# Designing a minibinder for a DUF4258 domain-containing protein

This site on a DUF4258 domain-containing protein poses a problem of mixed chemistry. Nonpolar side chains lie among exposed backbone groups and acidic residues, while nearby strands and loops are rich in lysine and arginine. Covering such a surface displaces water, which is costly wherever a polar group is left without a partner.

Target sequence: MDQRTLFLRQVKLFVEKHGFILVPREQNISFMAEHGMTVDDLRRVILSLEPRDMFDGPEPDRDPRRAEKWTVAEFSPEYEEETLYLKLSVRTDVERCKCLSVKLYVDRRGTRE

Starting binder sequence: QKLTRDDVLSFVDYAIEQAKGAPHYVEFFRVLRERVEKAKPSAYRRLLGFAEFALNQFLNGLYDEKDDYPDDDQ

Co-folded model of the target and the binder:
């Protein structure tokens, strides 16, 4: 089983068991409010993620304070005809999943010409 | 029976008081409070749901709510 499949298995087990933790950042609440996305909507998006939605990671958190215990991955799933950016992390010993970021995906590789 | 703007604001203000000492949660609830002040009634239940979710998360103390998360790179 590859790293992406294993990471998502952990995400879904932890979210099904405990729900997810939404990091209390202004960008997260602003996005969800602006797009009419509920907490339950976000939970369903997370539980529906597939390995092909992961475009970065899984890797230790880049912050050294969290790197030992938190593993991070970034996803670009489709939601209501838009592409989302989701950044999730898991910590296996406590069986928890955080949603670090939810916003619109911006493809910075996609400059014309 | 109908949820009012003041009902939601009262809950958010309660959440801010409970979260004293956790600057990221206080800021989160203050942003949410601004959204409630400008919201149409159709959004009140969703915004209350956010506040309830965040407060419950804070009160359960599972993780350090003071973690600093920088802006994302995409």

The 74-residue binder faces the site with its second and third helices and an acidic tail. All structures here are computed, and every binding outcome is a prediction drawn from them rather than a measurement. Each step mutates the parent sequence, meaning the best binder so far, and is compared with it.

1. Mutating phenylalanine 53 to methionine and glutamine 57 to leucine makes predicted binding much weaker. In the parent's third helix, Phe53 rests against target Phe20, Leu22 and Val39, while Gln57 touches target Ile21 and hydrogen-bonds to the Leu22 backbone. The variant cannot be placed reliably on the target. Losing either the ring or the amide could be responsible.

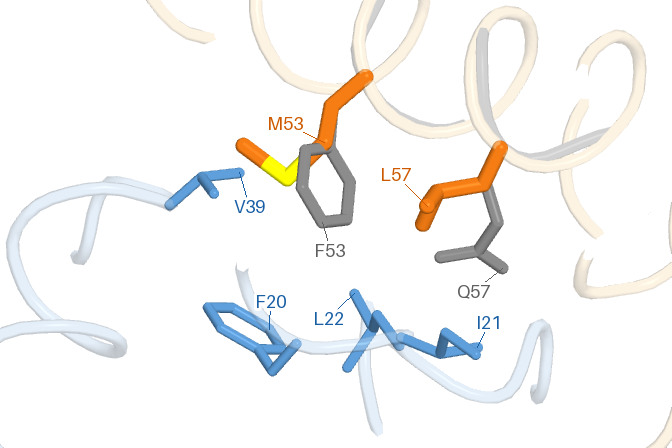
Phenylalanine 53 to methionine and glutamine 57 to leucine, overlaid on the parent's pose by target Phe20, Ile21, Leu22 and Val39, with old side chains gray, new ones orange and target residues blue. Throughout, dashed lines are the polar contacts of just the one model drawn; the text follows the consensus of the predictions, so the two can differ.

2. With arginine 35 to tyrosine, the binder's modelled hold on the target tightens greatly. Arg35, in the second helix, contacts only target Ser30. Tyrosine keeps a hydrogen bond there, adds one to target Glu34 and lies against Ala33 and Glu34. Its ring probably covers this target helix better while still offering a polar tip. The variant becomes the parent sequence.

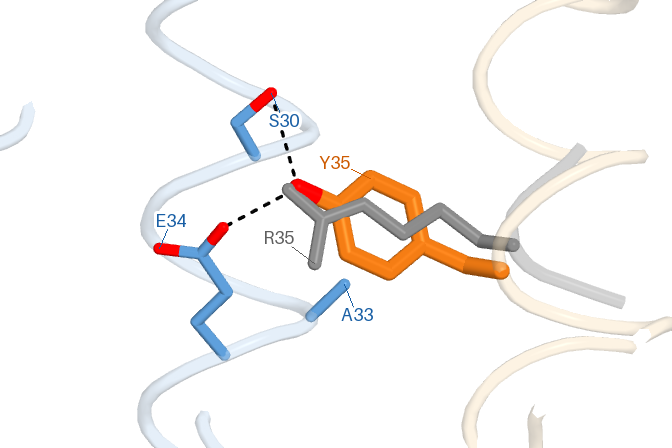
Arginine 35 to tyrosine, beside target Ser30, Ala33 and Glu34.

3. Incorporating arginine 46 to glutamine and glutamine 74 to methionine is not expected to alter affinity appreciably. In the third helix, Arg46 hydrogen-bonds to the backbone of target Met32 and Ala33. Glutamine bonds to that of Met32 and Met37, apparently a fair exchange. The binder's last residue loses only marginal contacts. Neither mutation is kept.

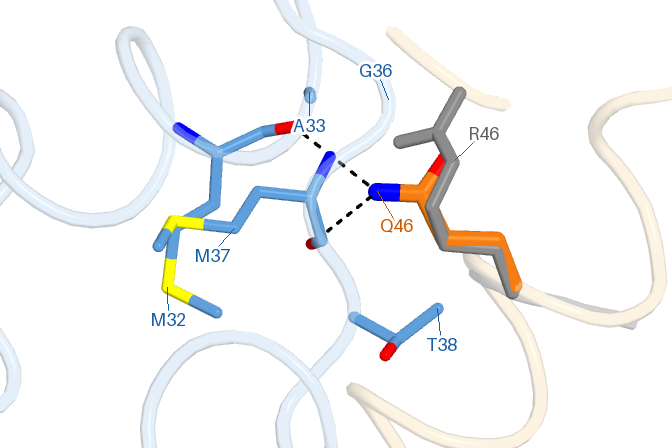
Arginine 46 to glutamine, near target Met32, Ala33 and Met37.

4. Mutating phenylalanine 28 to leucine and lysine 66 to valine makes predicted binding weaker. Leu28, in the second helix, meets target Pro24 and Ile29 as phenylalanine does, and Val66 loses a faint loop contact with target Arg65. The contacts hardly explain the decline, though leucine may fill the space less well. The parent stays.

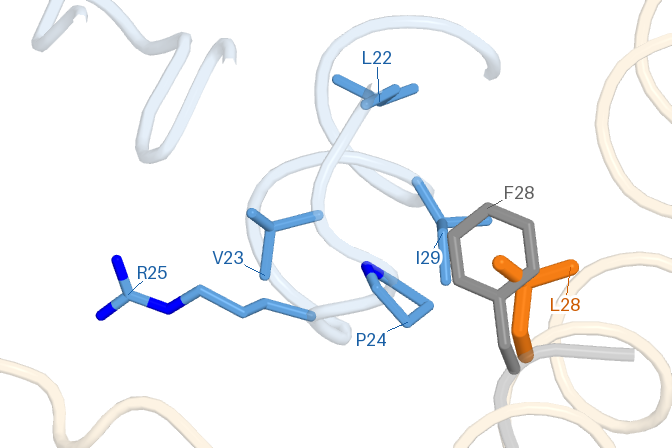
Phenylalanine 28 to leucine, by target Pro24 and Ile29.

5. With leucine 47 to phenylalanine and aspartate 72 to tyrosine, the computed hold tightens. Phe47, in the third helix, settles against target Ala33, which leucine only grazes. In the tail, Asp72 forms salt bridges with target Arg25 and Lys103 and hydrogen bonds with Gln27 and Ser101, whereas Tyr72 finds no lasting partner. The added packing may outweigh those polar links. Both mutations enter the parent sequence.

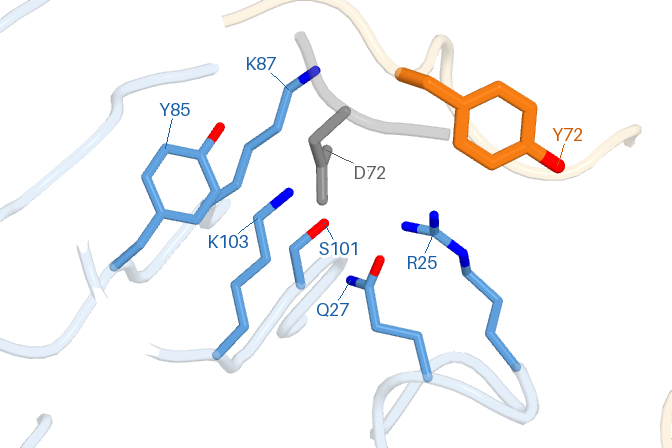
Aspartate 72 to tyrosine, with target Arg25, Gln27, Ser101 and Lys103.

6. Incorporating proline 70 to alanine leaves predicted affinity about the same. The tail gives up proline's contact with target Leu100, and alanine merely brushes target Arg25. New polar links, including a salt bridge from binder Asp67 to target Arg66, may compensate. Proline is retained.

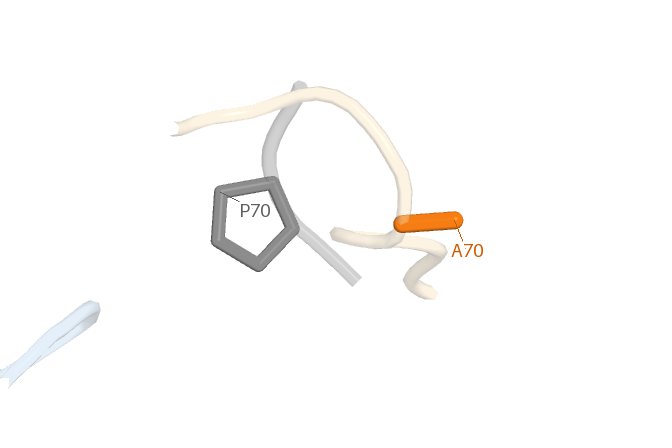
Proline 70 to alanine, with the parent overlaid on the variant's pose.

7. Mutating tyrosine 35 to asparagine and aspartate 73 to isoleucine makes modelled binding weaker. The shorter Asn35 still touches target Ala33 but loses the hydrogen bonds to Ser30 and Glu34. Binder residue 73 has only glancing contacts in either form. Given step 2, the missing tyrosine is the likelier cause. Both mutations are dropped.

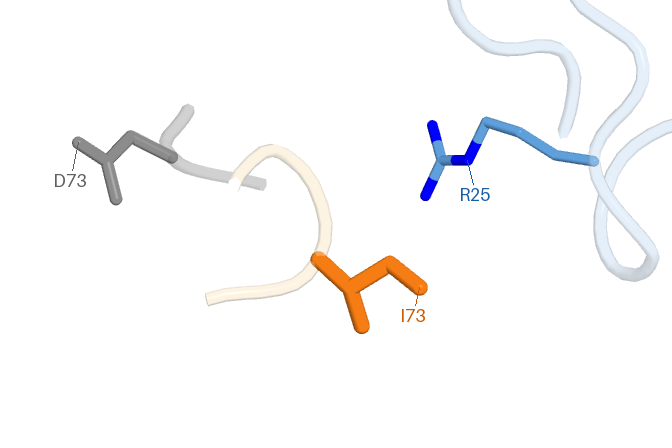
Aspartate 73 to isoleucine near target Arg25, with the parent overlaid on the variant's pose.

8. With phenylalanine 50 to leucine, the predicted hold is essentially unchanged. From the third helix, Phe50 spans target Ile29, Met32, Met37, Thr38 and Val39. Leucine reaches only Ile29 and Met32, which suggests that these supply much of the useful nonpolar contact. The parent keeps phenylalanine.

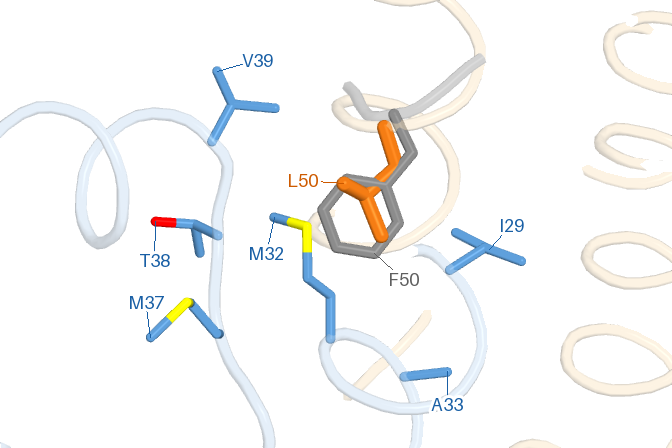
Phenylalanine 50 to leucine, among target Ile29, Met32, Met37, Thr38 and Val39.

9. Incorporating phenylalanine 47 to glutamine and phenylalanine 53 to leucine is expected to reduce affinity sharply. Gln47 lets go of target Ala33, and Leu53 retains target Leu22 and Val39 but misses Phe20. Binder Arg46 also loses its hydrogen bonds to the target backbone. The rings may help seat the third helix, but their shares cannot be separated. Both stay in the parent.

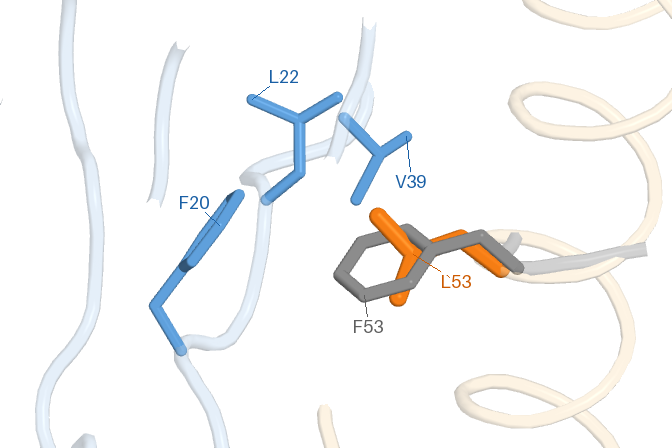
Phenylalanine 53 to leucine, facing target Phe20, Leu22 and Val39.

10. With arginine 46 to tryptophan and tyrosine 72 to tryptophan, the modelled hold loosens greatly. Trp46 lies against the target and bonds to its Met37 backbone instead of Met32 and Ala33. Trp72 only skims target Arg62 and Lys87, where tyrosine has no stable contact. Binder Phe28, Tyr35 and Phe50 each lose a contact, so the added bulk may disturb the helices' fit. Neither mutation is kept.

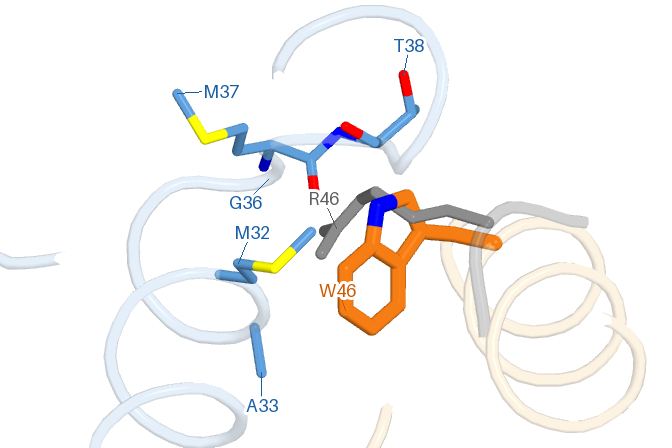
Arginine 46 to tryptophan, beside target Met32, Ala33, Met37 and Thr38.

11. Incorporating aspartate 68 to glycine has little effect on computed affinity. The tail trades a salt bridge with target Arg65 for a light touch on Arg66. That bridge is probably worth little, as is common when water competes for both charges. The parent is unchanged.

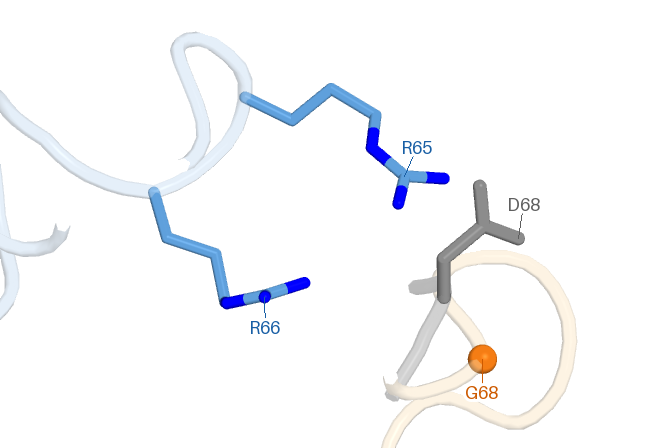
Aspartate 68 to glycine, near target Arg65 and Arg66.

12. Mutating tyrosine 69 to aspartate makes predicted binding scarcely different. In the tail, Tyr69 lies along target Val23, Pro24 and Arg25 and bonds to the Pro24 backbone. Asp69 instead bonds through its own backbone to target Arg25. The ring appears dispensable, but the mutation is not carried forward.

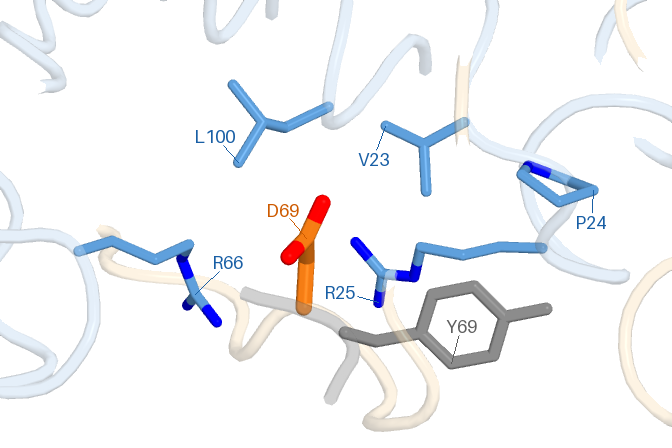
Tyrosine 69 to aspartate, by target Val23, Pro24 and Arg25.

13. With phenylalanine 28 to valine and arginine 46 to glycine, the computed hold loosens. Val28 keeps target Pro24 and Ile29 but falls short of Leu22, which Phe28 reaches in this parent. Gly46 loses arginine's bonds to the target backbone and only grazes target Thr38. Either shortening could account for the loss, and the parent stays.

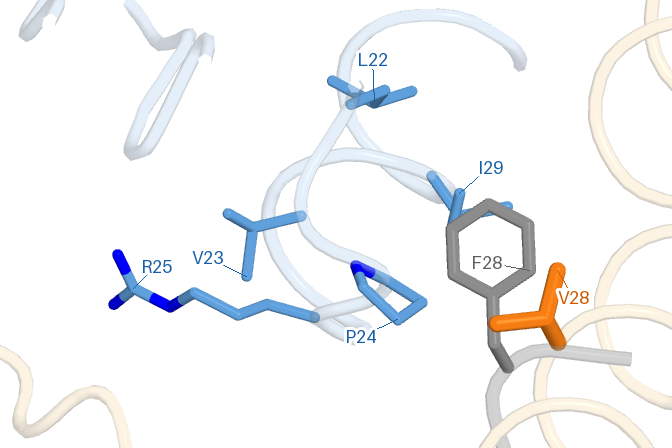
Phenylalanine 28 to valine, with target Leu22, Pro24 and Ile29.

14. Incorporating phenylalanine 50 to tyrosine is predicted to boost affinity. The ring keeps most of its contacts, exchanging target Val39 for Ala33, and gains hydrogen bonds to the backbone of target Met32 and Met37. The hydroxyl plausibly satisfies polar groups at the end of the target helix, which neither phenylalanine nor leucine can do. This variant becomes the parent sequence.

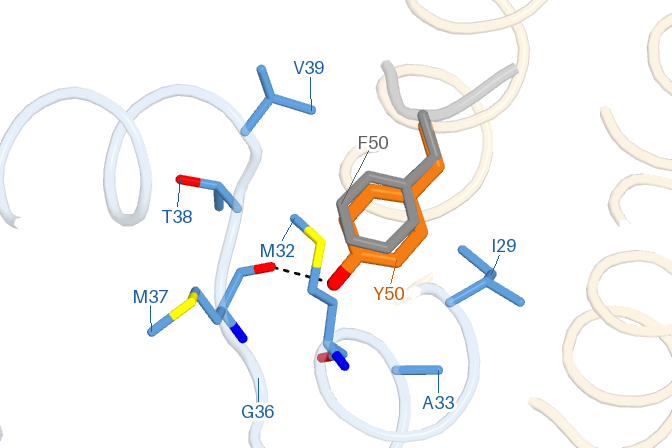
Phenylalanine 50 to tyrosine, among target Ile29, Met32, Ala33 and Met37.

15. Mutating tyrosine 69 to aspartate in the new parent makes modelled binding essentially no different. Tyr69 here touches target Val23. Asp69 contacts target Leu100 and forms a salt bridge with Arg66, but also sits near the target's negatively charged Asp61. Gains and losses may cancel, and tyrosine is retained.

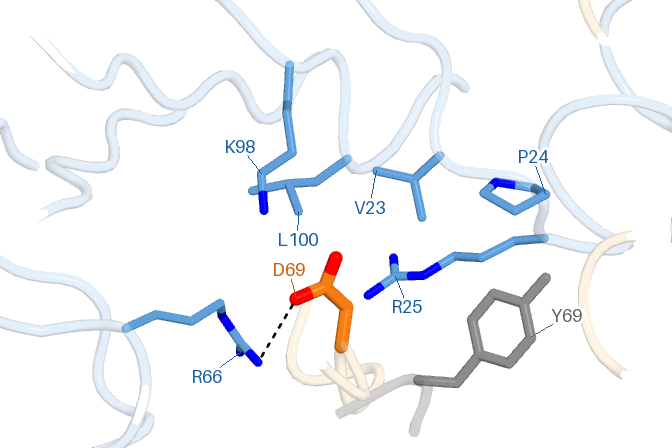
Tyrosine 69 to aspartate, near target Val23, Arg66 and Leu100.

16. With tyrosine 72 to aspartate, the predicted hold stays about the same. Tyr72 now leans on target Lys87 and Leu100, while aspartate pairs with Lys87 close to the like charge of target Glu74. This reversal hints that Phe47 provides the gain in step 5, although the background differs. The parent stands.

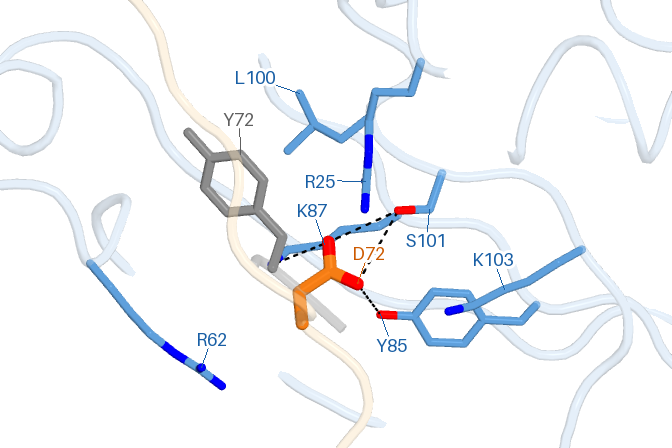
Tyrosine 72 to aspartate, beside target Lys87 and Leu100.

The best design is the variant from step 14, predicted to bind far more strongly than the start. It carries arginine 35 to tyrosine, leucine 47 to phenylalanine, phenylalanine 50 to tyrosine and aspartate 72 to tyrosine.

Final binder sequence: QKLTRDDVLSFVDYAIEQAKGAPHYVEFFRVLREYVEKAKPSAYRRFLGYAEFALNQFLNGLYDEKDDYPDYDQ

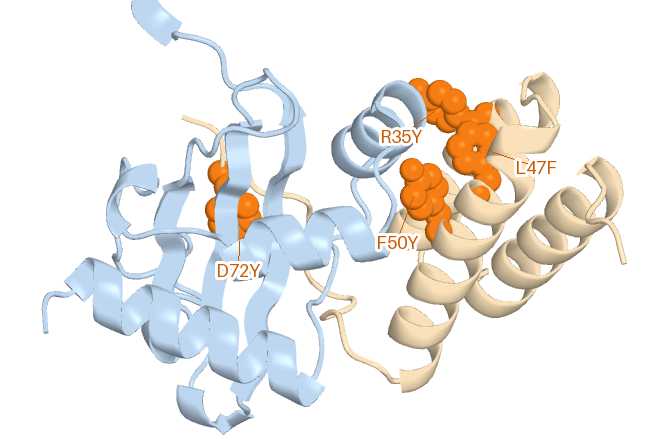
The final complex, with the target pale blue, the binder pale orange and side chains that differ from the start as orange spheres.

The predictions favor an interface carried by the binder's second and third helices. The clearest preferences are for rings with polar tips: Tyr35 against target Ser30, Ala33 and Glu34, and Tyr50 reaching the backbone of target Met32 and Met37. Paired mutations give less direct support to phenylalanine at binder position 28 over target Pro24 and Ile29, at 47 over target Ala33, and at 53 over target Phe20, Leu22 and Val39. They also suggest keeping side chains that bond to the target backbone, namely arginine or glutamine at binder position 46 and glutamine at 57.

The changes to avoid are those found in variants with weaker predicted binding: smaller side chains at binder positions 28, 35, 47 and 53, leucine at 57, and tryptophan or glycine at 46. The tail tolerates varied chemistry, and adding salt bridges from it to the target's basic residues brings no clear predicted gain.